# A nanobody against a Nocardia BetI-type repressor domain

A loop glutamine, hydrogen-bonded to the binder through both side chain and backbone, stands out in this largely helical site. The target is a Nocardia protein containing a BetI-type transcriptional repressor C-terminal domain, and the binder is a nanobody. All structures and outcomes here are computed predictions of the interface, not measurements.

Target sequence: MLNLGAFGGGAALRDREYSALYARQAALLRRGQDHGQLRADLDPQLLAVTYQGMVDSMLDYLDTNPDVDPLTYADHVADVLLAGITPPGKR

Starting nanobody: QVQLQESGGGLVQPGGSLRLSCAASGSALIILLMGWYRQAPGKQRELVAAIITKKNTNYADSVKGRFTISRDNAKNTVYLQMNSLKPEDTAVYYCTAITLSTMEEYWGQGTQVTVSS

This is the structural model for those sequences.
């Protein structure tokens, strides 16, 4: 039996805290798309959600793996994100 | 949090040059984008230039060929080389940065550039 309380409690709190955050992030991403610095074929709302998921996963992993260098992991996240969201000729 | 400190503004004659600098300091470890906006009295703030990488820059049409944005990641510093300045370039120039951790945009206090004979 799934623990719906654990899923619902964490997801509902994250939704409320992140709603304004996603909107702000999507606006910045859309601006980068309009400026030609980010790929125009990606949904900026889904990008914001995806980006935040990558950051949250990194933070959770670092919390339980203290020997991992935070700067190294953050560099990996940035590299993956930028390679995925920038036009091919601008990497 | 991130603090942005601009320098290099001032008074210059038409045709002259200035180099703006903006150093980022604080808790941010990775700054994904740095850029410059400007605002003249009575006008809307407008993008001047923004840089993610050496190969990924954006310039306002009015400054292309005259202004060059560059970035020194070791110093967390962005530069704007402004050549062939015109009276129309007179404005307060604001530095901006967007961080990895929240994709939040930070702004400097602004530096005045005045192009006048």

Numbering is sequential along each chain and follows no antibody scheme. Each round mutates the parent, the best nanobody so far, and is compared with it. Only improvements carry forward.

## CDR2 and the other binding loops

Does N56T in CDR2 push predicted affinity up or down? Down. N56 hydrogen-bonds to the side chain and backbone of target Q37 and rests against target K90. The variant cannot be placed reliably, perhaps because threonine lacks the amide behind that network.

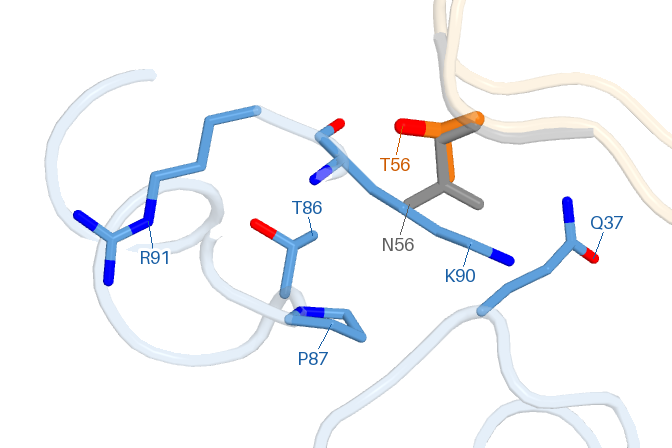
N56T overlaid on the parent's pose near target Q37 and K90, with the old side chain gray, the new orange and target residues blue. Throughout, dashed lines are the polar contacts of just the one model drawn; the text goes by what most predictions agree on, which may be fewer bonds.

Does modelled binding survive N58D/L100I intact? No, it weakens. In the parent, N58 lies against target H35 and Q37, while L100 in CDR3 meets target Y51 and A78. The variant's position is uncertain, and neither mutation can be blamed alone.

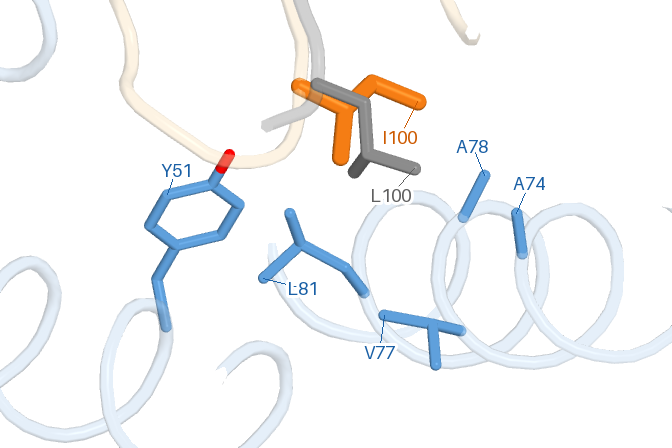
L100I overlaid on the parent's pose near target Y51 and A78.

How would L29R/N58S change engagement with the target? It weakens predicted engagement. Binder L29, in CDR1, has no steady contact to lose, so shortening N58 beside target H35 and Q37 may be the cost. Without a dependable model, the arginine remains a suspect too.

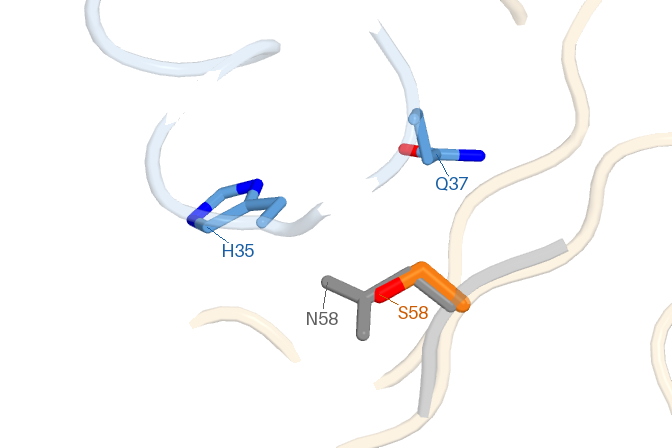
N58S overlaid on the parent's pose near target H35 and Q37.

Which way does I52N/M103L push computed affinity? Down. I52 in CDR2 touches target L82, and M103 in CDR3 nestles among target Q25, L29 and Y51. Asparagine may suit a leucine neighbour poorly, but the variant has no clear placement to show it.

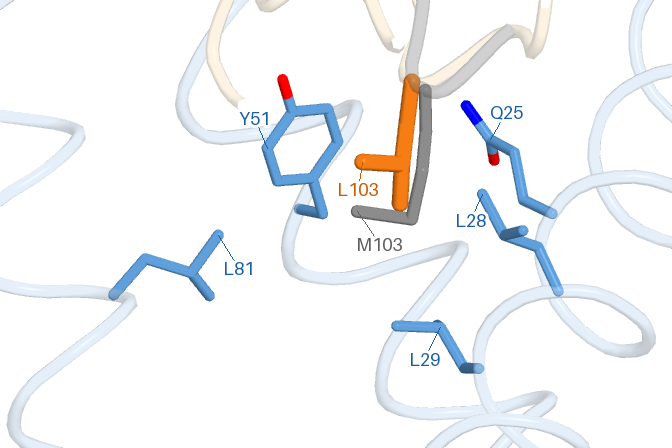
M103L beside target Q25, L29 and Y51.

Does predicted binding withstand N56D/M103W? No, it weakens, and the pose is unresolved. Aspartate lacks the amide donor that N56 offers target Q37, and tryptophan may crowd target L29 and Y51. Either could be responsible.

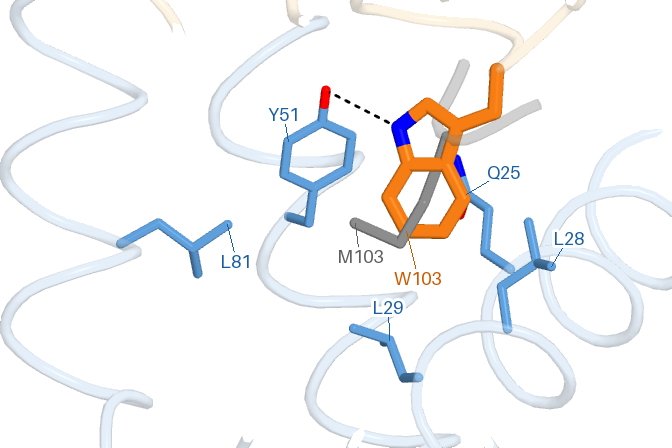
M103W beside target Q25, L29 and Y51.

## Along the target helix from A74 to L82, and its surroundings

What does I30L in CDR1 do to engagement? It strengthens it in the model, and the variant becomes the parent. I30 touches target A74, D75 and A78, whereas L30 keeps only A74. Binder L100 also shifts its packing from target Y51 to L81. These contacts do not readily explain the gain.

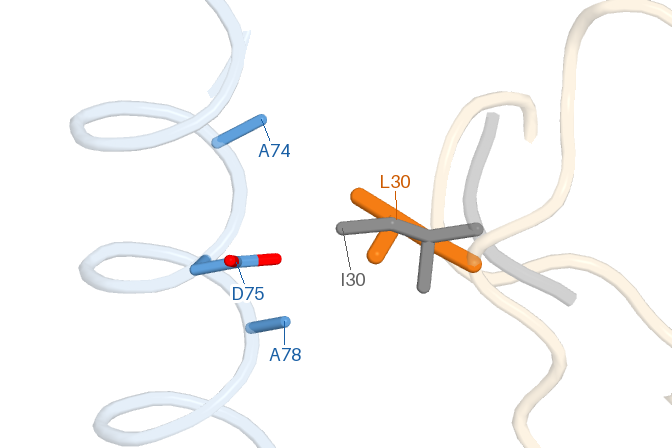
I30L beside target A74, D75 and A78.

Would you expect I52P to raise or lower affinity? The prediction falls sharply. In this parent, I52 rests against target Q37. Proline restricts the backbone and may distort CDR2, though the variant yields no trustworthy pose.

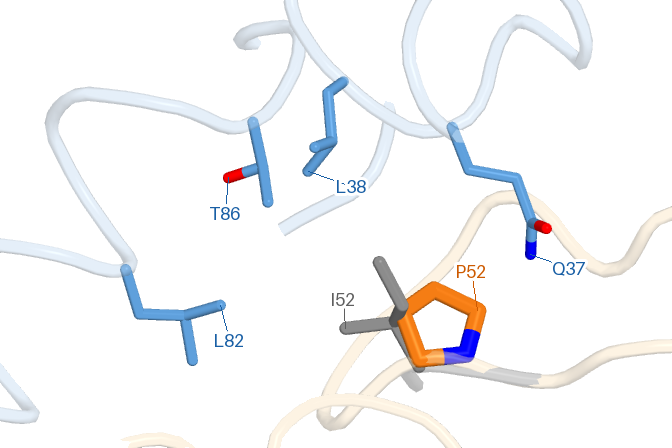
I52P overlaid on the parent's pose near target Q37 and L82.

Does computed binding survive I52N/N58D intact? No, it weakens. N52 leaves target Q37 and only grazes L82, while D58 adds a hydrogen bond to Q37. The nanobody shifts, gaining contacts along the target helix but losing those of A50 with target Q37 and of T53 and K55 with target K90. The lost hold on the target's loops plausibly outweighs the gains.

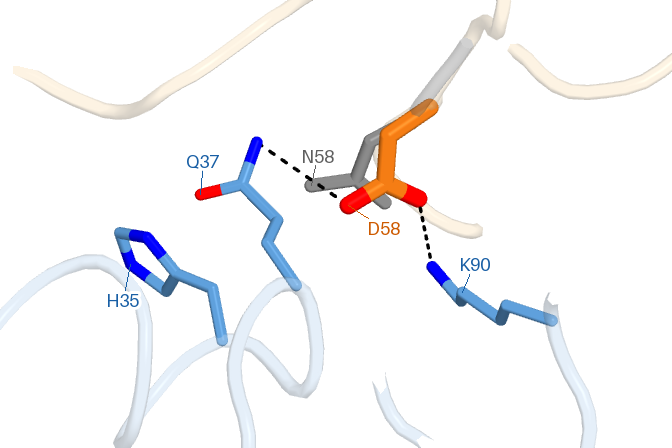
N58D near target H35, Q37 and K90, with the parent overlaid on the new pose.

How would L30W/I98Y alter engagement? It greatly weakens predicted engagement. L30 touches target A74, and I98 in CDR3 touches target L28. Aromatic rings may be too bulky at either spot, but the variant's placement is too uncertain to tell.

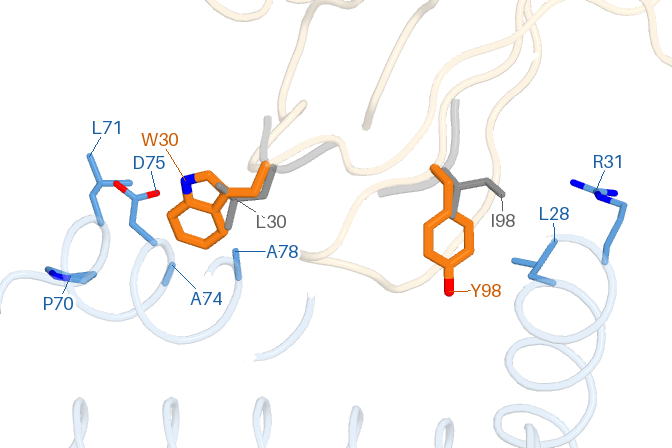
L30W/I98Y overlaid on the parent's pose near target L28 and A74.

## CDR3 around target Y51

In your view, does S101L/M103L move modelled affinity up or down? Up, and both mutations are kept. Binder position 101 trades a backbone hydrogen bond to target Y51 for nonpolar contact with V55, A74, V77 and A78. L103 keeps methionine's packing partners, while its backbone bond moves from target Y51 to R24. Covering the hydrophobic patch probably helps, although neither mutation is tested alone.

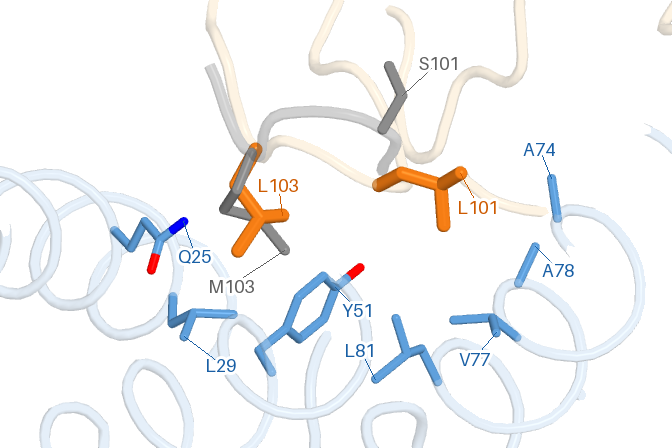
S101L/M103L beside target L29, Y51, A74 and V77.

Does predicted binding come through I51L/L101T intact? No, it weakens greatly. Binder I51 has only a faint touch on target Q37 to lose. T101 gives up the hydrophobic patch for a backbone bond to target Q52, the pose shifts, and binder A50 loses its bond to Q37. Losing leucine's packing seems the likelier cause.

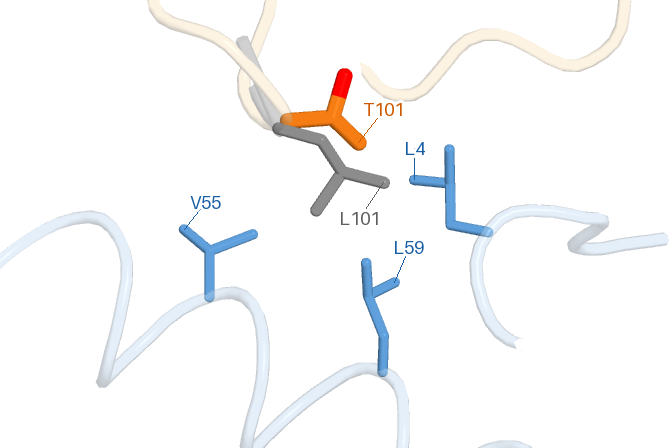
L101T near target L4, V55 and L59, with the parent overlaid on the new pose.

How would L100I/T102P change engagement? It strengthens computed engagement, and both join the parent. I100 retains the backbone bond to target Y51 and contact with A78, while P102, like threonine, only brushes the target. Binder L101 and L103 gain contacts with Y51, though some others are lost. Proline may set the loop's shape, but its share is not isolated.

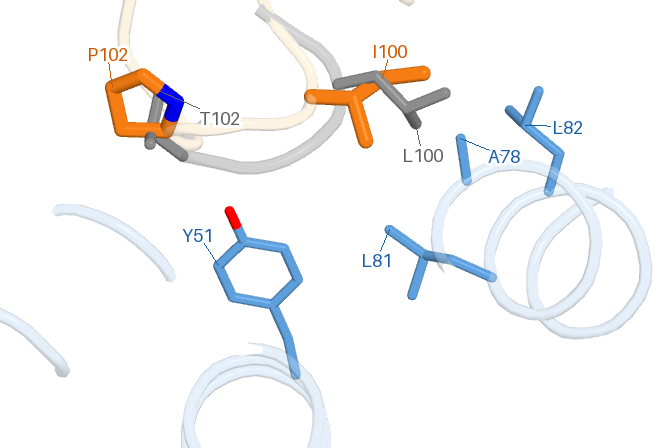
L100I/T102P beside target Y51, A78, L81 and L82.

Does L101K send predicted affinity up or down? Far down. Lysine forms a salt bridge with target D75 and still touches A74, but gives up Y51 and V55. Binder L30 also loses A74, and L103 its bond to Y51. The charge pair apparently cannot replace hydrophobic packing.

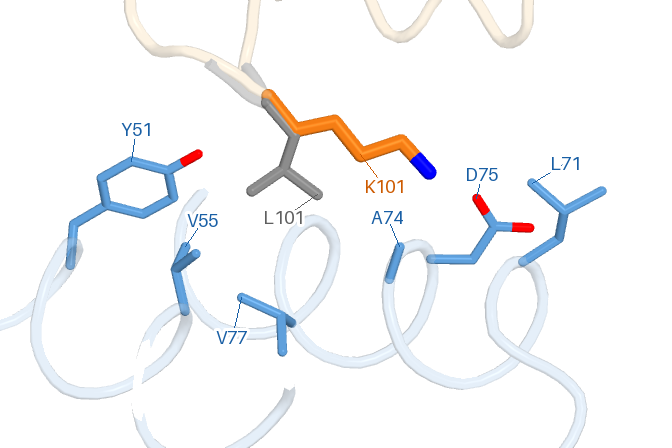
L101K beside target Y51, V55, A74 and D75.

## CDR1 and the wider interface

Does modelled binding survive L30H/L32M intact? Yes, and it improves, so both carry forward. H30 keeps target A74, adds A78 and hydrogen-bonds to D75. M32 settles against target L82, which leucine only grazes, and binder I100 gains target L81. Together they appear to fit this helix more closely.

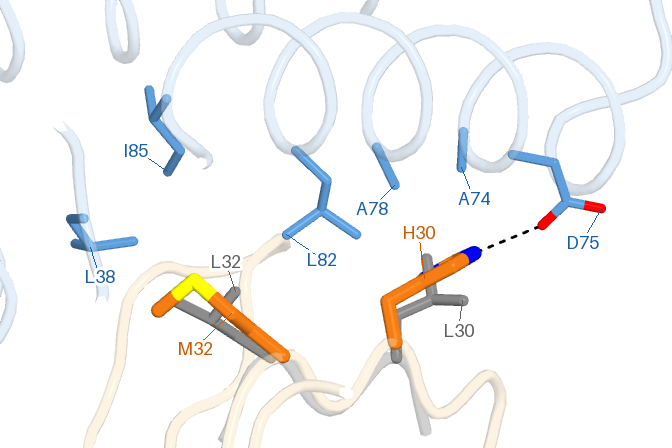
L30H/L32M beside target A74, D75, A78 and L82.

What would L101I/L103K do to engagement? It is predicted to weaken severely, with no reliable pose. L101 lies against target Y51, A74 and V77, and L103 against target Q25, L29 and Y51. A charge in these largely nonpolar surroundings may be costly, as may isoleucine's different branching.

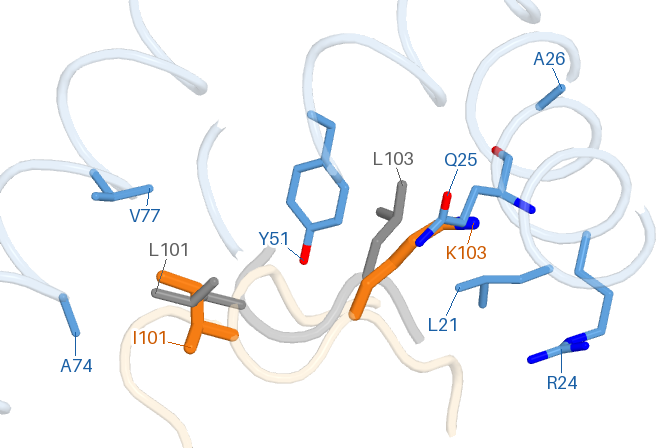
L101I/L103K overlaid on the parent's pose near target Q25, Y51 and V77.

Which way would you expect N56R to move affinity? Steeply down, in the prediction. Arginine touches target Q37 and P87 and bonds to the backbone of P88, but loses the hydrogen bonds to Q37. Binder T53 and K55 also let go of target K90. Asparagine's compact amide seems hard to replace.

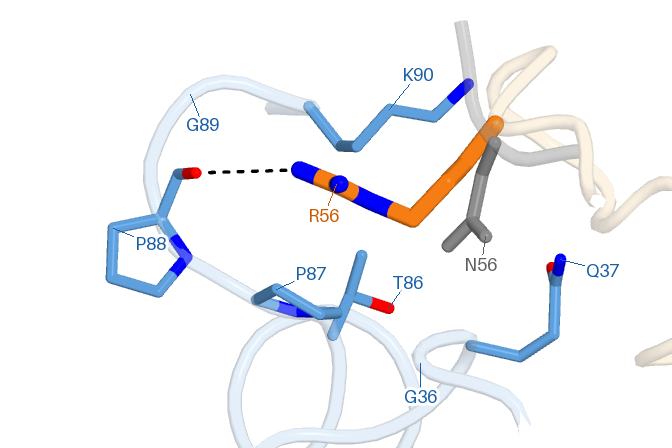
N56R beside target Q37, P87, P88 and K90.

Does computed binding hold up under M32R? No, it weakens greatly. Arginine keeps target L82 and adds A78 and a salt bridge to D79. However, binder H30 loses its packing against target A74 and A78, and I52 loses target Q37. The long, charged side chain may unsettle its neighbours.

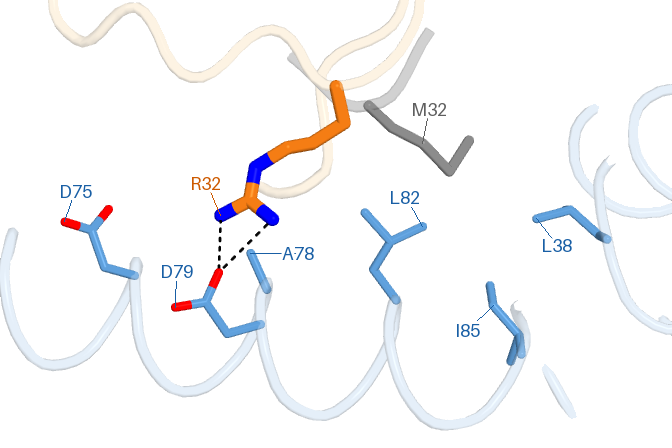
M32R beside target A78, D79 and L82.

How would L101I/L103E affect engagement? It greatly weakens predicted engagement. Both parental leucines lie against target Y51, and the variant cannot be positioned with confidence. Either charge may be unwelcome at binder position 103, but both charged variants include L101I, so the cause stays open.

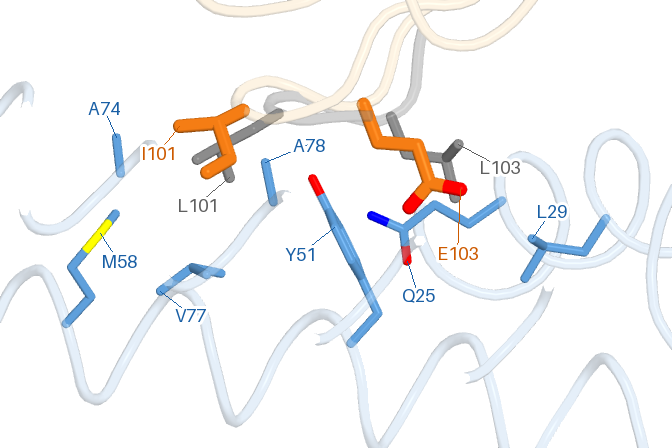
L101I/L103E overlaid on the parent's pose near target L29, Y51 and V77.

## The whole interface

The best design carries I30H/L32M/L100I/S101L/T102P/M103L. Its predicted binding is far better than the starting nanobody's, and its interface is modelled with confidence.

Final nanobody: QVQLQESGGGLVQPGGSLRLSCAASGSALHIMLMGWYRQAPGKQRELVAAIITKKNTNYADSVKGRFTISRDNAKNTVYLQMNSLKPEDTAVYYCTAITILPLEEYWGQGTQVTVSS

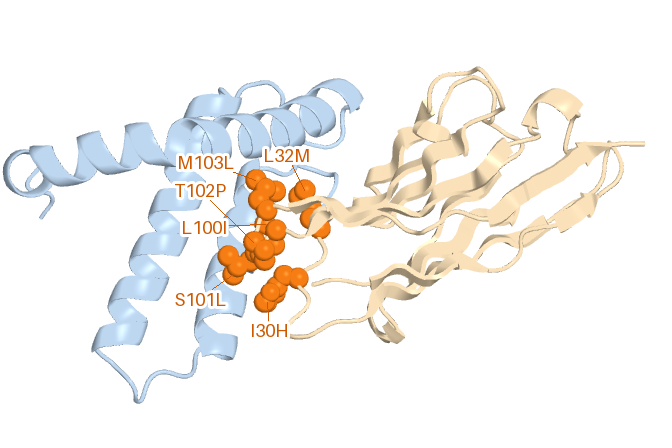
The final complex, with the target pale blue, the binder pale orange and side chains that differ from the start as orange spheres.

The predictions favor a polar hold on the target's loops and hydrophobic packing against its helices. In CDR2, that means asparagine at 56 to hydrogen-bond with target Q37, supported by I52 and N58. In CDR3, they favor aliphatic side chains at 100, 101 and 103 around target Y51, especially leucine at 101, alongside proline at 102. In CDR1, histidine at 30 and methionine at 32, favored as a pair, cover the target helix from A74 to L82.

The predictions disfavor proline at binder position 52, threonine or arginine at 56, lysine at 101 and arginine at 32. Large aromatics at 30, 98 or 103 and charges at 103 also look risky, though they appear only in paired mutations. In these models, a new salt bridge does not pay when it costs existing packing.